Fitting a minibinder to peptide deformylase

Near the N-terminus of peptide deformylase from Bartonella henselae, loops and helices form a patch of leucine, isoleucine and proline side chains mixed with charged ones. A 75-residue minibinder covers this surface, mainly with three beta strands.

The target sequence is MPMRPLVIVPDPILREISKPVEYIDSAVQKLADDMLETMYHAQGVGLAAIQIGIPLRMLVLDVSRNDEQKNPLVIINPEVLWLSDERNIYKEGCLSIPEYFAEVERPKRLCVRYQNREGKQTEIEADDLLATCLQHEIDHLNGRLFIDYLSKIKRDMVIRKFKKRAKEKNTQEAVL

The starting binder is EYVIYFLPIEDYYLAVINSRDDDSDDDSYRMRRFKGRPVEPGLLEVYEVIGGEEIPLDRRMTRAEFEAFAERVAR

This is the structural model for those sequences.
């Protein structure tokens, strides 16, 4: 079982801008497999490579897992072609911000052009949950977190909470 | 055990090391990240990324030496 520790706020690596994948080689294929296994093990519906410390424009998602059939997508070098004017609200969480959820308003539909893991350029039109997941994961590639849509006060409170939590863990490990 | 990724990024080489502490009773894992930035043909200047800061190791390495270094760190 591959072990991939998740990057957790307030680690500043989550704010890095991910770089394009230039060649889809065996290292990228291994990364895709490891990202999917990390996502499934953590019971997430999406994961961006930066969340495991790798600043490449690559994400994975599977919004249909609840049906006991896996339908994974591997999305490399995504480009948003359009966003709908119509919006909706989802209660979002993030594997990099554990146990915190908040309502976020986003475009309801979008179209994304991307390369699949075979290197073929393709397009997907998404709505509802899939659209929210795509936008959430693409935001990660641009150093954005879903808490960035909250008021500055709320966002700062969340970050302060996780800074305090991280400091307490480091102090215990240092004594040992 | 451990897993290492060696990945060319636009303007540097990245080594990401995930290792498990066998002496721990929990599922503790450590991630270490190293960047090798080209400074001359065939030579990389190597940094460790800690807390979002690039900490220079004050060493220059070929790509092969960088990969070997990361393997030694992983062990």

All structures here are computed, and every verdict on binding is a prediction from a modeled interface, not a measurement. Each variant is built on the best design so far, the baseline, and compared with it. Mutations are always in the binder.

The first variant changes Glu10 to Lys and Tyr29 to Ala, both in loops. Glu10 forms a salt bridge with target Lys19, and Tyr29 rests on target Pro5. The pair makes predicted binding weaker, and no reliable pose emerges. Placing a positive charge near Lys19 and removing an aromatic ring could each be responsible.

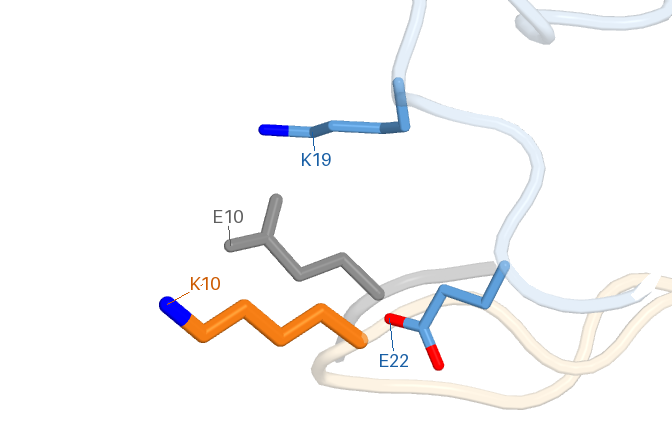
Glu10 to Lys beside target Lys19 and Glu22, with the old side chain in gray, the new one in orange and target residues in blue. In every panel, a dashed line is a polar contact in that particular model; some don't hold up in repeat predictions, and the text doesn't count them.

Next comes Asn18 to Tyr on the second strand, where the asparagine touches target Pro5. Introducing it greatly raises predicted affinity. The tyrosine lies against target Met1, Arg4 and Pro5 and hydrogen bonds to the backbone of Ile52, although binder Tyr29 and Met31 give up some contacts. A broad ring with a polar tip seems well suited to spanning these two target loops. Tyr18 joins the baseline.

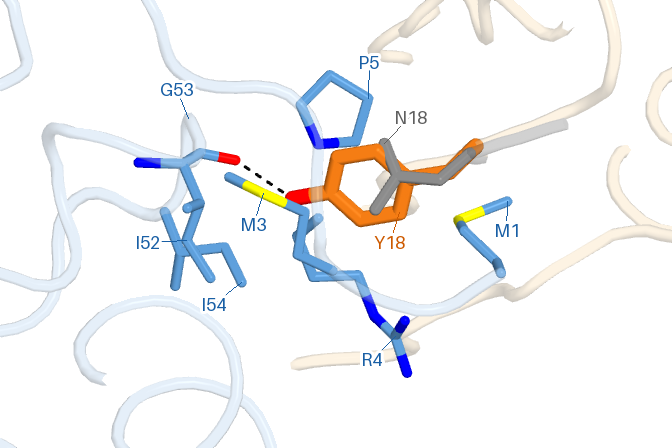
Asn18 to Tyr among target Met1, Arg4, Pro5 and Ile52.

Tyr5 to Phe is paired with Glu10 to Asp. On the first strand, Tyr5 hydrogen bonds to target Arg4 and Asp34 and touches Lys30, Leu31 and Ile54, while binder Glu10 pairs with target Lys19. The combination is predicted to strongly disfavor complex formation, and gives no dependable pose. Both mutations look conservative, but losing a hydroxyl or shortening an acid may break polar contacts.

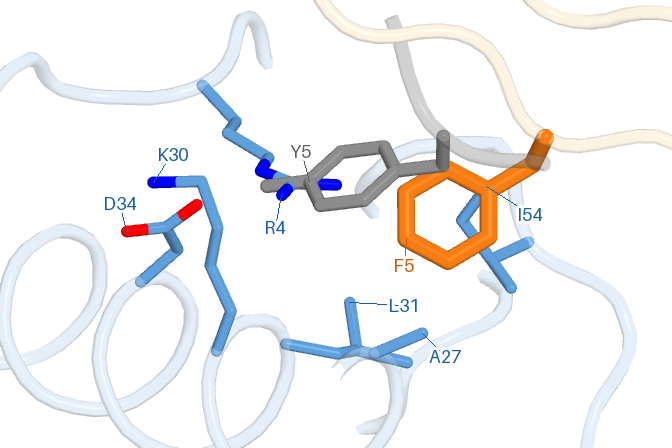
Tyr5 to Phe near target Arg4, Leu31, Asp34 and Ile54.

Another variant alters loops with Glu10 to Gly, Asp25 to Ser and Asp26 to Pro. Only Glu10 has a steady partner, target Lys19. Together they make predicted binding stronger, and all three are kept. Gly10 merely grazes target Lys19 and Glu22, so the salt bridge appears dispensable, and Ser25 and Pro26 find no lasting partners. The contacts do not explain the gain.

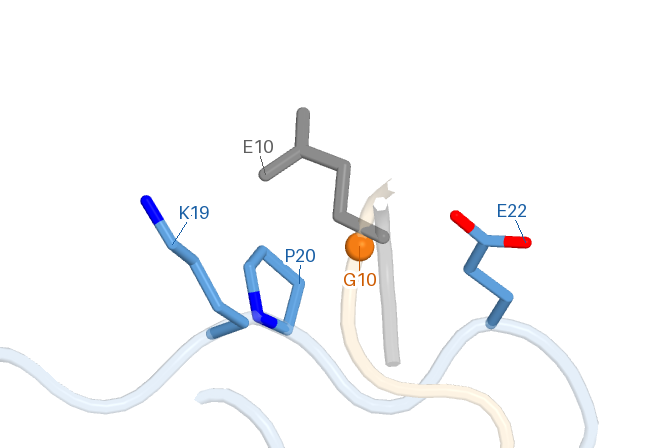
Glu10 to Gly beside target Lys19, Pro20 and Glu22.

Tyr5 to Asp, Leu7 to Val and Tyr18 to Arg arrive together. Tyr5 bonds to target Arg4 and Asp34, Leu7 sits on target Ile54 and Leu56, and Tyr18 links the target's N-terminus to Ile52. Introducing them sharply lowers modeled affinity. Val7 keeps the leucine's partners. Asp5 forms a salt bridge with target Arg4 but lies near the like-charged Asp34, and binder Arg18 holds only target Pro5. Repulsion and the loss of two rings are plausible causes.

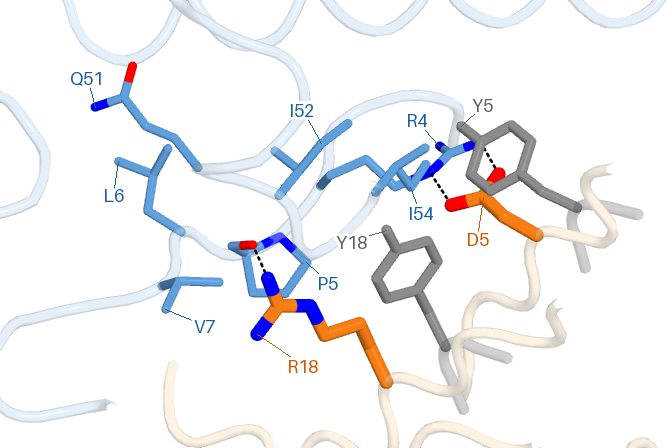
Tyr18 to Arg and Tyr5 to Asp around target Arg4, Pro5, Ile52 and Ile54.

On the first strand, Val3 to Ala accompanies Leu7 to Tyr. Val3 touches target Met1 and Arg4, and Leu7 touches target Ile54 and Leu56. The pair is expected to favor complex formation, and both enter the baseline. Ala3 retains only Met1. Tyr7 keeps the leucine's contacts, adds target Ala27 and Leu31, and hydrogen bonds to Arg4. Binder Val16 now meets target Ile54, while Tyr5 loses target Leu31 and its bonds to Arg4 and Asp34. The reach of Tyr7 may explain the improvement, but neither mutation is tested alone.

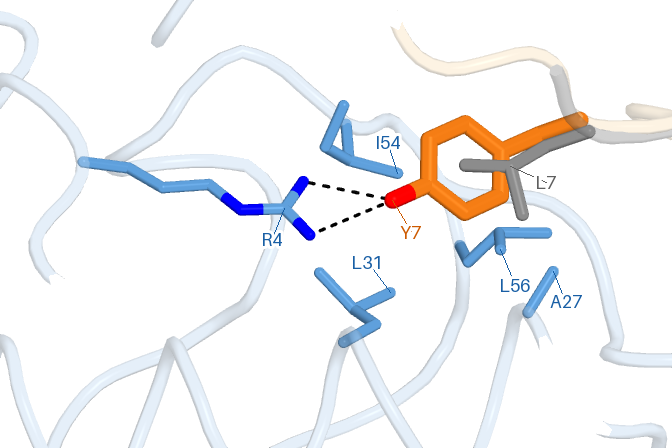
Leu7 to Tyr among target Arg4, Ala27, Leu31, Ile54 and Leu56.

Tyr5 to Trp replaces a residue that now hydrogen bonds to the backbone of target Met1 and leans on Arg4 and Lys30. It makes predicted binding much weaker. The tryptophan touches only Arg4, while binder Tyr7 loses target Leu56 and binder Tyr29 loses target Met1. The larger ring probably cannot reproduce the tyrosine's bond and unsettles its neighbors.

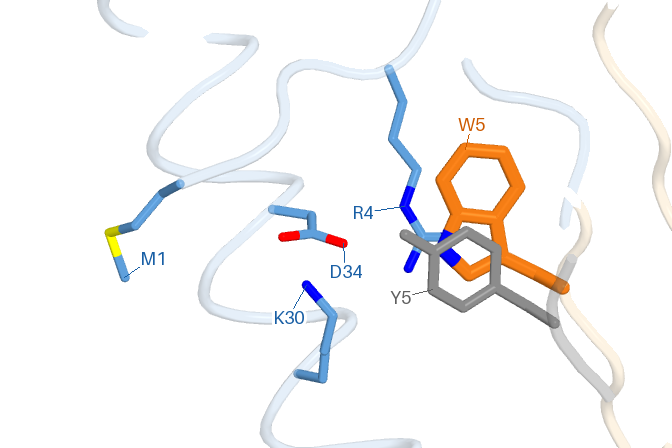
Tyr5 to Trp near target Met1, Arg4, Lys30 and Asp34.

The next variant combines Ala3 to Gly, Tyr7 to Glu and Arg33 to Lys. Ala3 touches target Met1, and Tyr7 covers the hydrophobic patch around target Leu31. Arg33, on the third strand, lies against target Ile13, forms a salt bridge with Glu16 and bonds to the backbone of Gly53. Introducing the three greatly lowers predicted affinity, leaving the pose uncertain. An acid on a hydrophobic patch is a likely liability, though the other mutations may contribute.

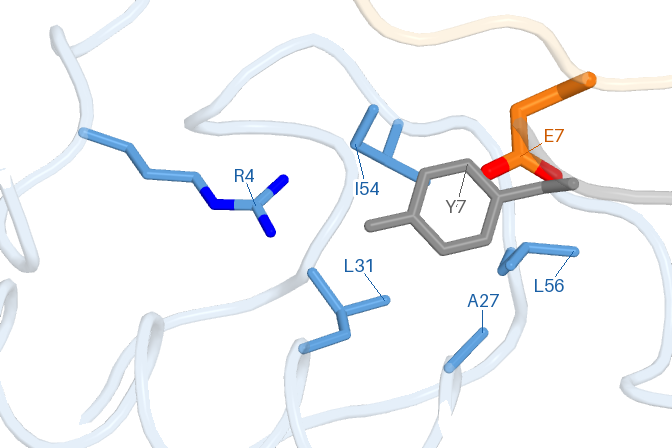
Tyr7 to Glu among target Arg4, Ala27, Leu31, Ile54 and Leu56.

Ala3 to Met comes with Tyr12 to Arg and Asp27 to Glu. Ala3 contacts target Met1, Tyr12 skims target Glu16 and Pro55, and Asp27 has no steady partner. The set is predicted to leave complex formation about unaffected, so the baseline stays. Binder Met3 meets target Pro2, Arg12 makes no lasting contact, and Glu27 brushes target Lys169. These peripheral positions seem tolerant, even though binder Tyr29 and Arg33 lose some contact.

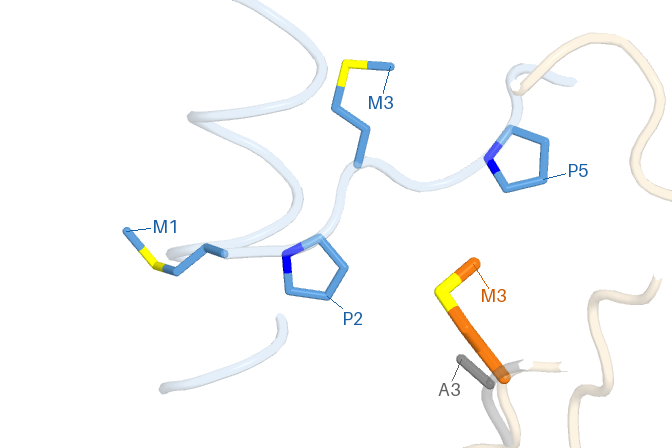
Ala3 to Met beside target Met1, Pro2, Met3 and Pro5.

Met31 to His, Arg33 to Ala and Gly52 to Ala follow. Met31 touches target Gly53, Arg33 engages target Ile13, Glu16 and Gly53, and the binder's loop residue Gly52 just reaches target Pro12. These mutations make computed binding far weaker. Ala52 settles against Pro12, but His31 and Ala33 have no steady contacts. Binder Val16 also loses target Ile54, and Tyr18 its backbone bond. The third strand has probably lost its grip.

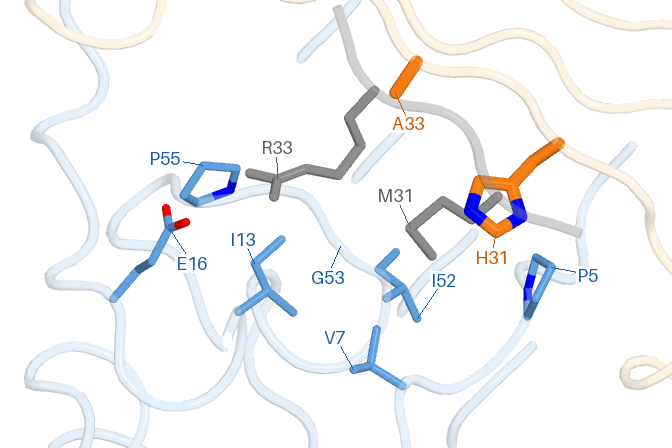
Arg33 to Ala and Met31 to His near target Ile13, Glu16, Ile52 and Gly53.

Arg33 to Ala and Gly52 to Ala return, now with Tyr29 to Phe, at a position touching target Met1 and Pro5. Introducing this set steeply lowers expected affinity, with no trustworthy pose. Binder Met31 is intact this time, so suspicion falls on the shared mutations, especially removal of the arginine.

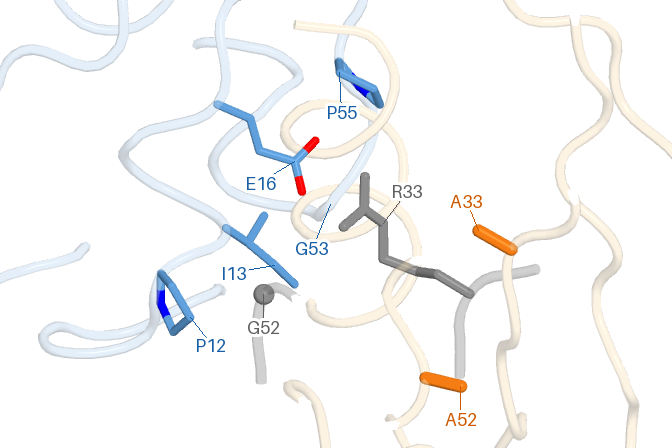
Arg33 to Ala and Gly52 to Ala near target Pro12, Ile13, Glu16 and Gly53, with the variant laid onto the baseline's pose.

Arg33 to Tyr changes only the residue facing target Ile13, Glu16 and Gly53. It is predicted to disfavor complex formation. The ring still touches Ile13 and Gly53, but the salt bridge and backbone bond disappear, and binder Tyr7 and Met31 shed contacts too. Packing alone apparently cannot replace the arginine's polar interactions.

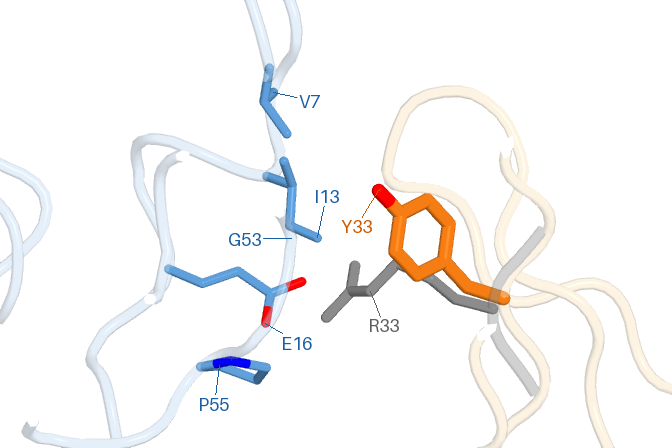
Arg33 to Tyr beside target Ile13, Glu16 and Gly53.

Tyr5 to Phe is then combined with Tyr7 to Asp. Tyr5 bonds to the backbone of target Met1, while Tyr7 bonds to target Arg4 and covers Ala27, Leu31, Ile54 and Leu56. The pair makes predicted binding much weaker, and no clear pose forms. A short acid is probably a poor cover for that nonpolar surface. Both variants with Phe5 fare badly, suggesting a role for the hydroxyl without isolating it.

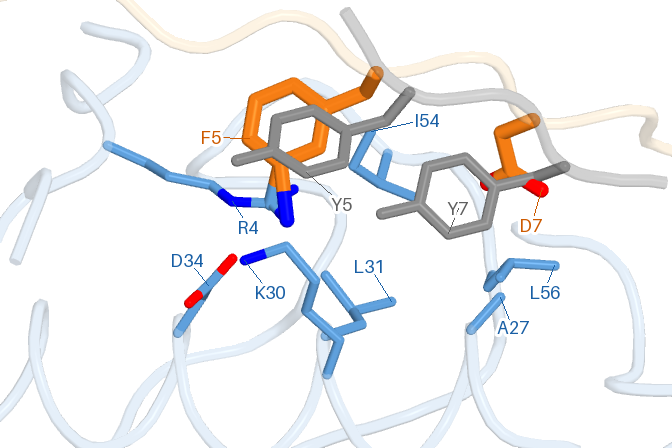
Tyr7 to Asp and Tyr5 to Phe around target Arg4, Lys30, Leu31, Ile54 and Leu56.

Phe6 to Gln accompanies Tyr18 to Asn. Phe6 only brushes target Ala27, whereas Tyr18 contacts target Met1, Arg4, Pro5 and Ile52. Introducing both greatly lowers modeled affinity, and the binder's placement becomes uncertain. Undoing the earlier gain at position 18 is the simplest explanation, though Phe6 might also support the binder's fold.

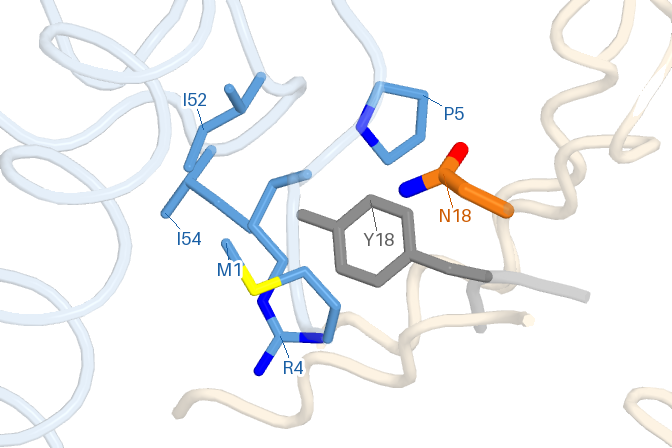
Tyr18 to Asn among target Met1, Arg4, Pro5 and Ile52.

Phe6 to Val and Arg33 to Val replace the light touch on target Ala27 and the side chain reaching target Ile13, Glu16 and Gly53. They are expected to strongly disfavor complex formation. There is no reliable pose to inspect, but valine is short and uncharged, so it presumably cannot do the arginine's job. The share due to position 6 is unknown.

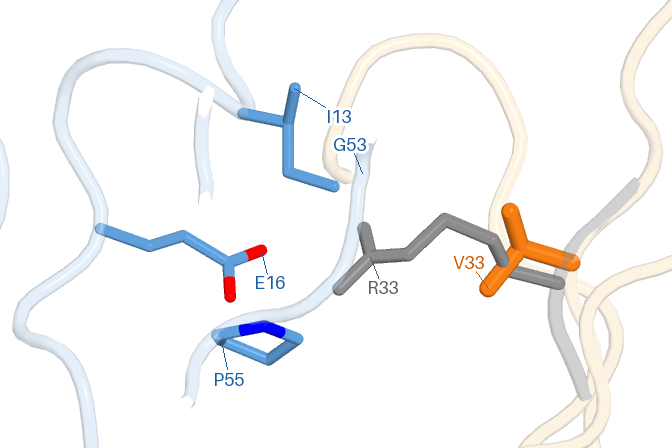
Arg33 to Val near target Ile13, Glu16, Gly53 and Pro55.

Tyr18 to Arg, on its own, replaces the ring between the target's N-terminal residues and Ile52. It makes predicted binding far weaker, with no settled pose. Arginine is long and can donate hydrogen bonds, but it probably fits less well than the ring and brings positive charge near target Arg4.

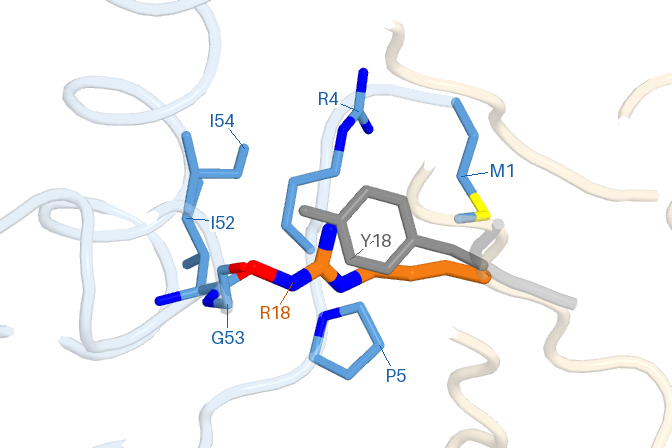
Tyr18 to Arg among target Met1, Arg4, Pro5 and Ile52.

Arg33 to Gln is paired with Gly52 to Asp. The arginine holds target Ile13, Glu16 and Gly53, and the glycine grazes target Pro12. Introducing the pair lowers predicted affinity. Asp52 rests against Pro12, while Gln33 keeps only the backbone bond to Gly53. Losing the salt bridge and the Ile13 contact likely matters, although the new acid may also play a part.

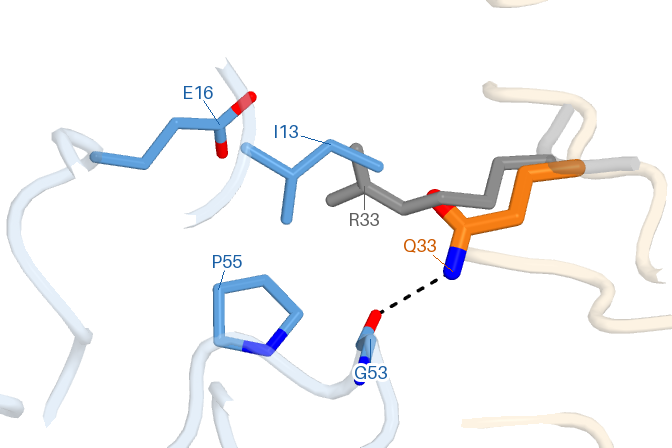
Arg33 to Gln beside target Ile13, Glu16 and Gly53.

The best design overall carries Val3 to Ala, Leu7 to Tyr, Glu10 to Gly, Asn18 to Tyr, Asp25 to Ser and Asp26 to Pro. It is predicted to bind far better than the starting binder, with a confidently modeled interface.

Its sequence is EYAIYFYPIGDYYLAVIYSRDDDSSPDSYRMRRFKGRPVEPGLLEVYEVIGGEEIPLDRRMTRAEFEAFAERVAR

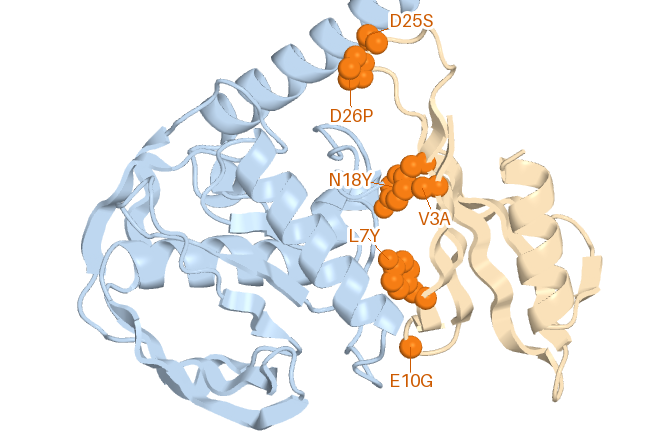
The whole final complex, with the target in pale blue, the binder in pale orange and side chains that differ from the start as orange spheres.

Against this target, the predictions favor tyrosines that both pack and hydrogen bond. The clearest case is binder Tyr18, which spans the target's N-terminus and the Ile52 backbone. Tyr7 covers target Ala27, Leu31, Ile54 and Leu56 while bonding to Arg4, and Tyr5 engages target Met1, Arg4 and Lys30. At binder position 33 they favor arginine, which reaches target Ile13, Glu16 and Gly53 at once. Binder Ile9, Leu14, Val16 and Met31 add nonpolar contact along the target loop from Gly53 to Leu56, though none is tested alone.

The predictions argue against tryptophan at binder position 5, arginine or asparagine at 18, and replacing Arg33. On evidence from combined mutations only, they also discourage acids at 5 or 7 and phenylalanine at 5. Positions 3, 12 and 25 to 27 appear to offer more freedom, and a salt bridge to target Lys19 seems optional.